Q: The target is an acyl carrier protein from Flavobacteriales: MKEKIIQIMAEVFEMPINDFPVEISQDSIENWDSLRHLNLIVELEETFNKSFNPEDIAEMTSLEKIMDFLSN

The starting nanobody, numbered sequentially, is: EVQLVESGGGLVQPGGSLRLSCAASGFTPDIYIDSWVRQAPGKGLEWVSYIFSDGGRTNYADSVKGRFTISRDNSKNTLYLQMNSLRAEDTASYYCARFHLLDPDLNVWGQGTLVTVSS

Structure prediction before any mutation:
Amino acid sequence: MKEKIIQIMAEVFEMPINDFPVEISQDSIENWDSLRHLNLIVELEETFNKSFNPEDIAEMTSLEKIMDFLSN
Amino acid sequence: EVQLVESGGGLVQPGGSLRLSCAASGFTPDIYIDSWVRQAPGKGLEWVSYIFSDGGRTNYADSVKGRFTISRDNSKNTLYLQMNSLRAEDTASYYCARFHLLDPDLNVWGQGTLVTVSS
Repeated sequence: MKEKIIQIMAEVFEMPINDFPVEISQDSIENWDSLRHLNLIVELEETFNKSFNPEDIAEMTSLEKIMDFLSN
Repeated sequence: EVQLVESGGGLVQPGGSLRLSCAASGFTPDIYIDSWVRQAPGKGLEWVSYIFSDGGRTNYADSVKGRFTISRDNSKNTLYLQMNSLRAEDTASYYCARFHLLDPDLNVWGQGTLVTVSS
């Protein structure tokens, strides 16, 4: 799960996996804007066959939080 | 500042249809998510459907897929929910809400409109 999420992030943010900081979040990824966030959510929903609550989408701003939402 | 006002709720028999409207006033300059959320009597909030402000993406709760359709009319700044094949389980207060993609302090809720599905 974690490795797949990071692969998706690499594609959406157009960054090599090796360029990601230890703690991956909106604060640590400079190009994590609204358009990239939209694309990330779309790809996560398709890959994990999930429908996220719209309220939760705005809170899915770190790898840790994304893993928490995908774990239930 | 954005304000949302719902209308179109009412009493309808099972198998019937209703269309809810949500008129938005004001401007939101960033990507946002317009949604319908409902609350059945004595229950918690359940998201129903949402549509992204870029116009291309919609999503639905499994409980309403194939029966409900979300749409927007950008010229009227209005969100719609077409509800077909209504069931008693759909009885709830329906709220429209606008969720900012990255700043939840900008989220806005309407006042709600009651839908009752009953014989």

A: All structures and binding outcomes here are computed predictions, not experimental measurements.

Q: What does changing the binder's serine 53 to glycine, in CDR2, do?

A: The mutant scores level with the starting design, which remains the reference, the best design so far. Neither has a reliable placement on the target, so no contact can be assigned to the lost hydroxyl.

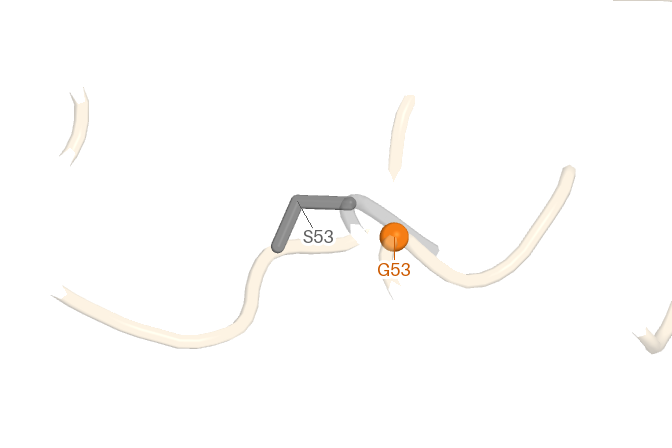
Serine 53 to glycine, with no target residue near enough to draw; close-ups show old side chains gray, new ones orange and target residues blue. Throughout, dashed lines are the polar contacts of just the one model drawn; a bond that most other predictions lack is treated as absent in the text.

Q: What about isoleucine 33 to valine in CDR1, with phenylalanine 99 to methionine and leucine 101 to valine in CDR3?

A: Predicted affinity is essentially unchanged. All three side chains become smaller but stay hydrophobic, and the binding mode remains unresolved.

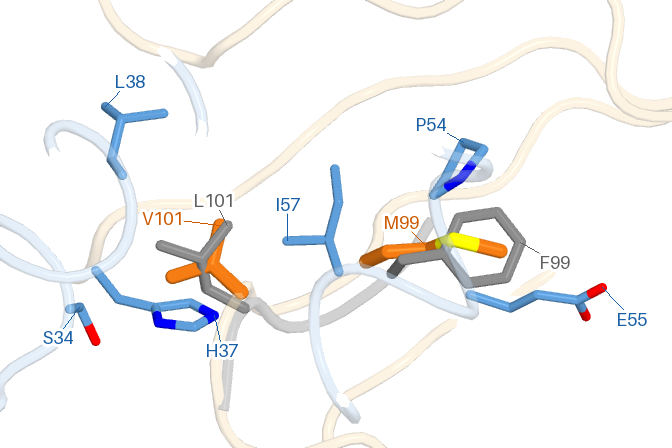
Leucine 101 to valine and phenylalanine 99 to methionine, near target Ser34, Leu38, Pro54 and Glu55.

Q: And aspartate 30 to glutamate and isoleucine 31 to leucine in CDR1, plus arginine 57 to glycine in CDR2?

A: This also scores alongside the reference. Two conservative substitutions and the loss of a positive charge leave the placement uncertain.

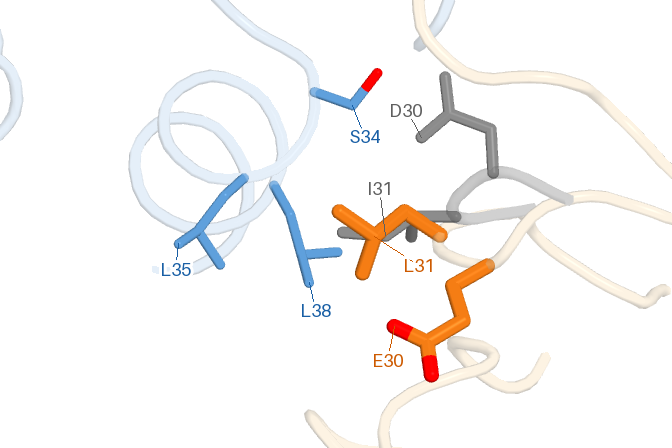
Isoleucine 31 to leucine and aspartate 30 to glutamate, beside target Ser34, Leu35 and Leu38.

Q: How does isoleucine 31 to tryptophan fare?

A: It is expected to bind about as well as the reference. The large aromatic ring brings no dependable interface.

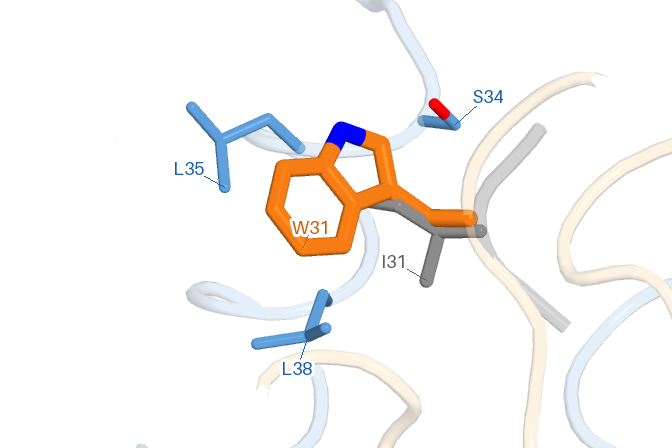
Isoleucine 31 to tryptophan, with target Ser34, Leu35 and Leu38.

Q: And isoleucine 31 to proline?

A: That is expected to reduce affinity. Proline may constrain CDR1 unfavorably, but there are no trustworthy contacts to support that explanation.

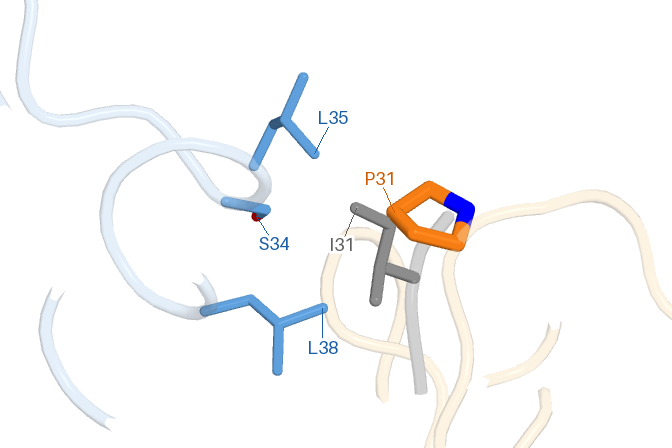
Isoleucine 31 to proline, with target Ser34, Leu35 and Leu38.

Q: What happens with leucine 101 to glutamine?

A: The mutant scores below the reference. A polar amide replaces a hydrocarbon, hinting that this CDR3 position prefers nonpolar residues, though the placement is still unclear.

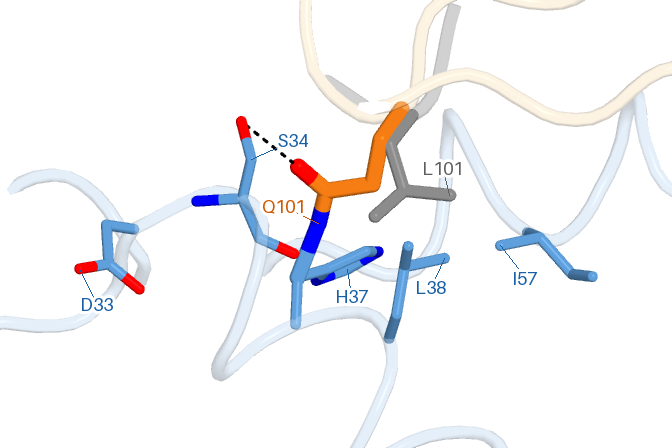
Leucine 101 to glutamine, near target Ser34, His37 and Leu38.

Q: What about serine 35 to alanine, in CDR1?

A: Predicted affinity hardly moves. Removing the hydroxyl does not settle the binding mode, and the starting design is still the reference.

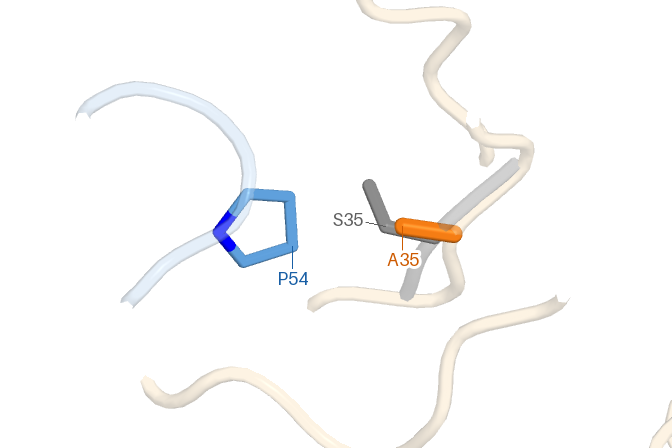
Serine 35 to alanine, beside target Pro54.

Q: Suppose isoleucine 31 to leucine comes with aspartate 54 to asparagine, in CDR2, and leucine 101 to methionine?

A: The combination is predicted to stabilize the complex and becomes the reference. An interface is now defined along a target helix: binder Leu31 rests against target Ser34, Leu35 and Leu38, binder Met101 against target Ser34, His37 and Leu38, and binder Asn54 against Leu38 too. Nonpolar or neutral neighbors plausibly suit that leucine better than a charged aspartate, but no single substitution can take the credit.

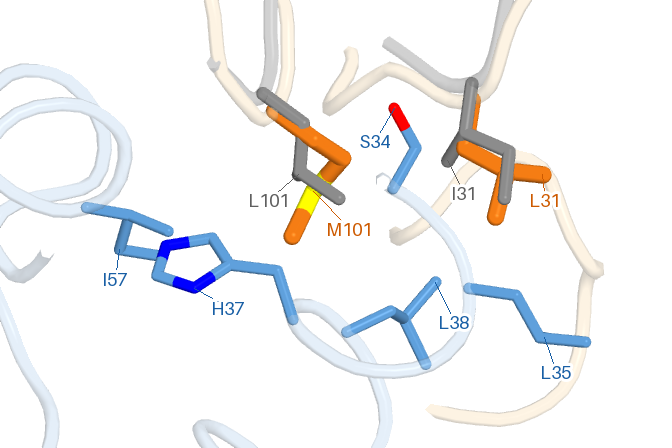
Leucine 101 to methionine and isoleucine 31 to leucine, with target Ser34, Leu35, His37 and Leu38.

Q: From there, what of asparagine 54 to valine, arginine 57 to serine and, in CDR3, proline 104 to leucine?

A: This is expected to be a much weaker binder. In the reference, binder Asn54 meets target Leu38, binder Pro104 meets target Ala58, and binder Arg57 lies against target Val42 while forming salt bridges to Glu45 and Glu46. The mutant has no reliable placement, and the three effects cannot be separated.

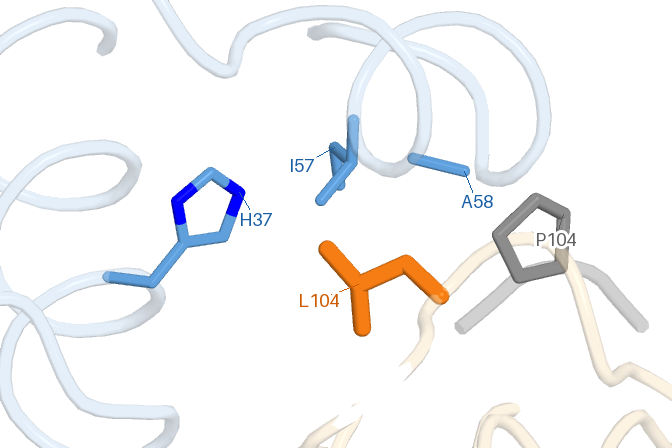
Proline 104 to leucine, near target His37, Ile57 and Ala58.

Q: What does tyrosine 50 to phenylalanine do in CDR2?

A: It is predicted to destabilize the complex. Binder Tyr50 hydrogen bonds to target Glu45 and the backbone of target Phe52; phenylalanine, lacking the hydroxyl, keeps only the contact with target Pro54. Among other shifts, binder Asn59 switches its hydrogen bond from target Glu45 to Ser51. The hydroxyl appears to organize this polar patch.

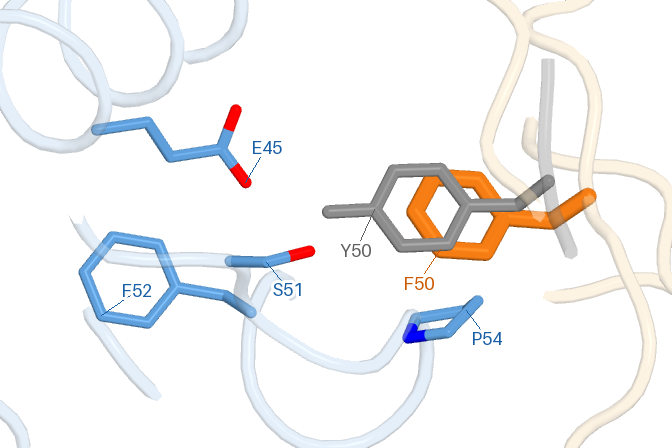
Tyrosine 50 to phenylalanine, with target Glu45, Ser51, Phe52 and Pro54.

Q: And arginine 57 to phenylalanine?

A: This is expected to enhance affinity and is carried forward. The salt bridges to target Glu45 and Glu46 disappear, contact with Val42 persists, and binder Asn59 gains a hydrogen bond to target Ser51. Exposed salt bridges often contribute little because water competes for the charges, so a nonpolar partner for Val42 may be worth more.

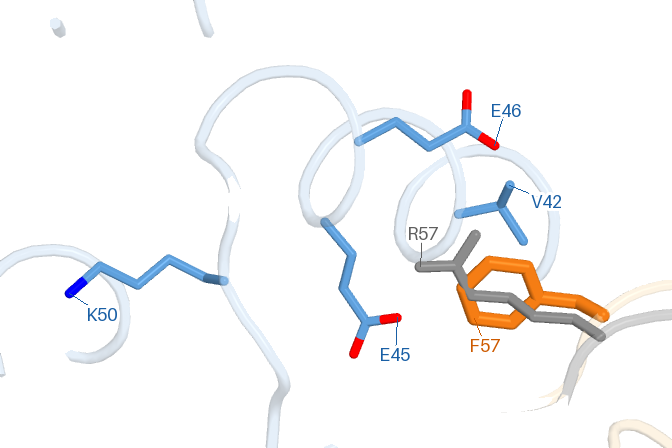
Arginine 57 to phenylalanine, near target Val42, Glu45, Glu46 and Lys50.

Q: How about asparagine 54 to proline?

A: It scores far below the reference. Binder Asn54 touches target Leu38, whereas with proline the whole binding mode becomes uncertain. Proline restricts the backbone and lacks an amide hydrogen, so it may distort CDR2.

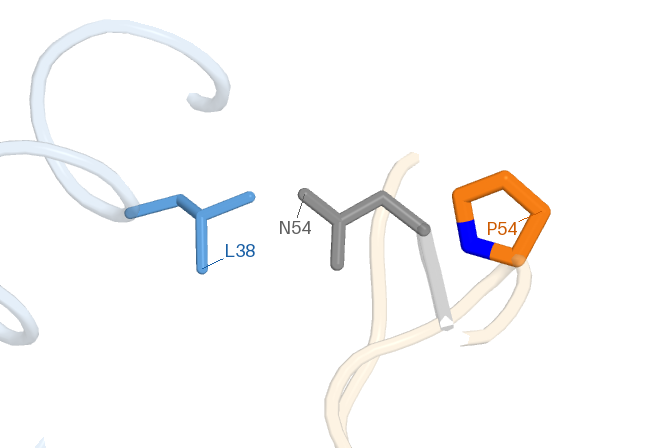
Asparagine 54 to proline, beside target Leu38.

Q: And tyrosine 50 to aspartate?

A: That is predicted to destabilize the complex severely, leaving no dependable placement. Aspartate is probably too short to replace tyrosine's hydrogen bonds, has no ring for target Pro54, and would bring negative charge near target Glu45.

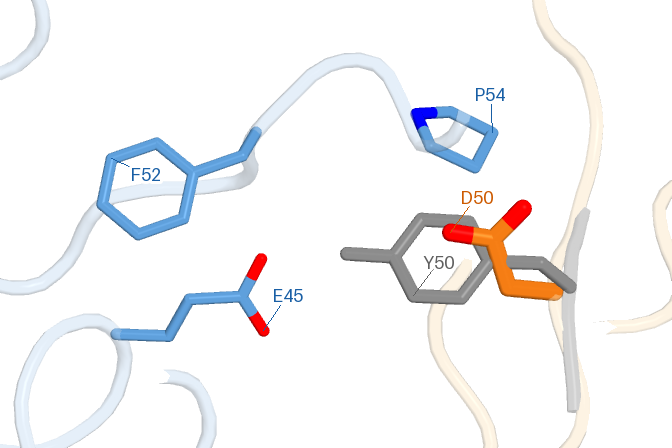
Tyrosine 50 to aspartate, overlaid on the earlier design's pose, with target Glu45, Phe52 and Pro54.

Q: What comes of serine 35 to leucine?

A: Expected affinity is about the same, so the reference stands. Serine only grazes target Pro54, while leucine sits against it, and contacts appear elsewhere with target Leu38, Ile41 and Ser51. Extra contact does not necessarily improve a design.

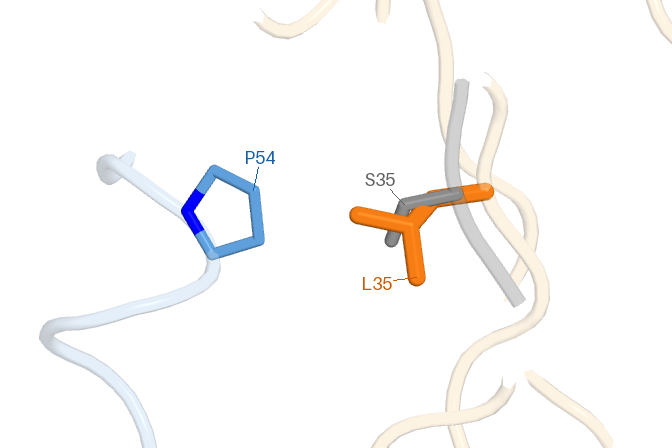
Serine 35 to leucine, beside target Pro54.

Q: What about leucine 31 to isoleucine, phenylalanine 57 to arginine and, in CDR3, asparagine 107 to aspartate?

A: Together they are expected to reduce affinity sharply. Binder Ile31 still meets the target helix and binder Arg57 regains its salt bridges, but position 107 loses a glancing contact with target Glu55, which might repel aspartate. Hydrogen bonds from binder Tyr50 to the target backbone and binder Asn59 to target Glu45 also vanish, as does binder Phe52's contact with target Ile57. No one substitution can be blamed.

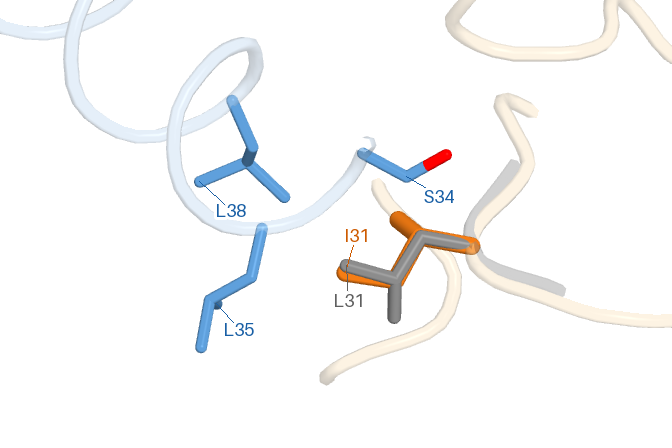
Leucine 31 to isoleucine, with target Ser34, Leu35 and Leu38.

Q: How does methionine 101 to proline fare?

A: The mutant is expected to be a stronger binder and becomes the reference. Proline keeps methionine's contacts with target Ser34 and Leu38 but gives up His37. Binder Ile33 now reaches target Leu38, while binder Tyr50 loses its bond to the target backbone. Proline may hold CDR3 in a suitable shape while staying nonpolar; the contacts alone do not explain the gain.

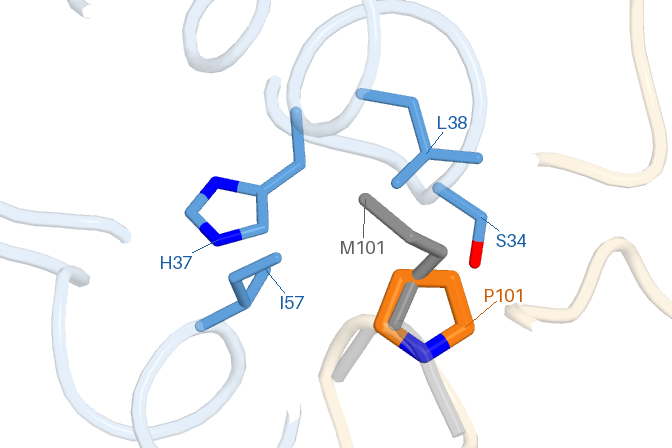
Methionine 101 to proline, near target Ser34, His37, Leu38 and Ile57.

Q: And phenylalanine 57 to leucine?

A: It scores above the reference and is kept. Phenylalanine lies against target Val42 and Glu45, which leucine only brushes. Binder Tyr50 recovers its hydrogen bond to the backbone of target Phe52, while binder Asn59 loses its bond to target Ser51. Perhaps the smaller hydrophobic side chain lets its neighbors settle better.

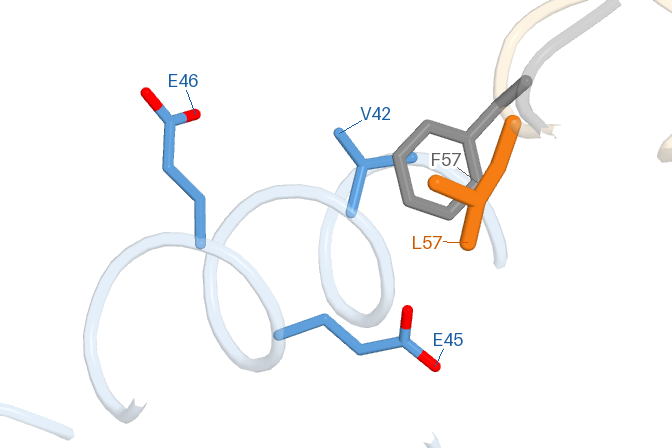
Phenylalanine 57 to leucine, with target Val42, Glu45 and Glu46.

Q: Which design is best overall?

A: The one combining isoleucine 31 to leucine, aspartate 54 to asparagine, arginine 57 to leucine and leucine 101 to proline. It scores far above the start and has a confidently predicted interface: EVQLVESGGGLVQPGGSLRLSCAASGFTPDLYIDSWVRQAPGKGLEWVSYIFSNGGLTNYADSVKGRFTISRDNSKNTLYLQMNSLRAEDTASYYCARFHPLDPDLNVWGQGTLVTVSS

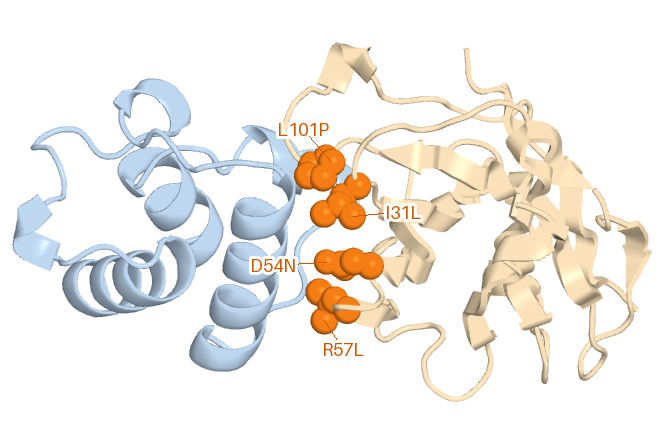
The final complex, with the target pale blue, the binder pale orange and side chains that differ from the start as orange spheres.

Q: What does this target want from a binder?

A: The predictions favor nonpolar cover around target Leu38, supplied by binder Leu31, Ile33, Phe52 and Pro101. Nearby, binder Asp30 hydrogen bonds to target Ser34, and binder Leu102 lies against target Gln26, Asp33, Ser34 and His37. Aromatic binder residues Trp47, Tyr50 and Phe99 gather around target Pro54, while binder Tyr50 and Asn59 hydrogen bond to target Glu45.

On the binder, they favor keeping both ring and hydroxyl at 50, retaining asparagine at 54, and placing a moderately sized hydrophobic residue at 57, even at the cost of salt bridges. They argue against phenylalanine and especially aspartate at 50, against proline at 54 and, with less structural support, against proline at 31 and glutamine at 101.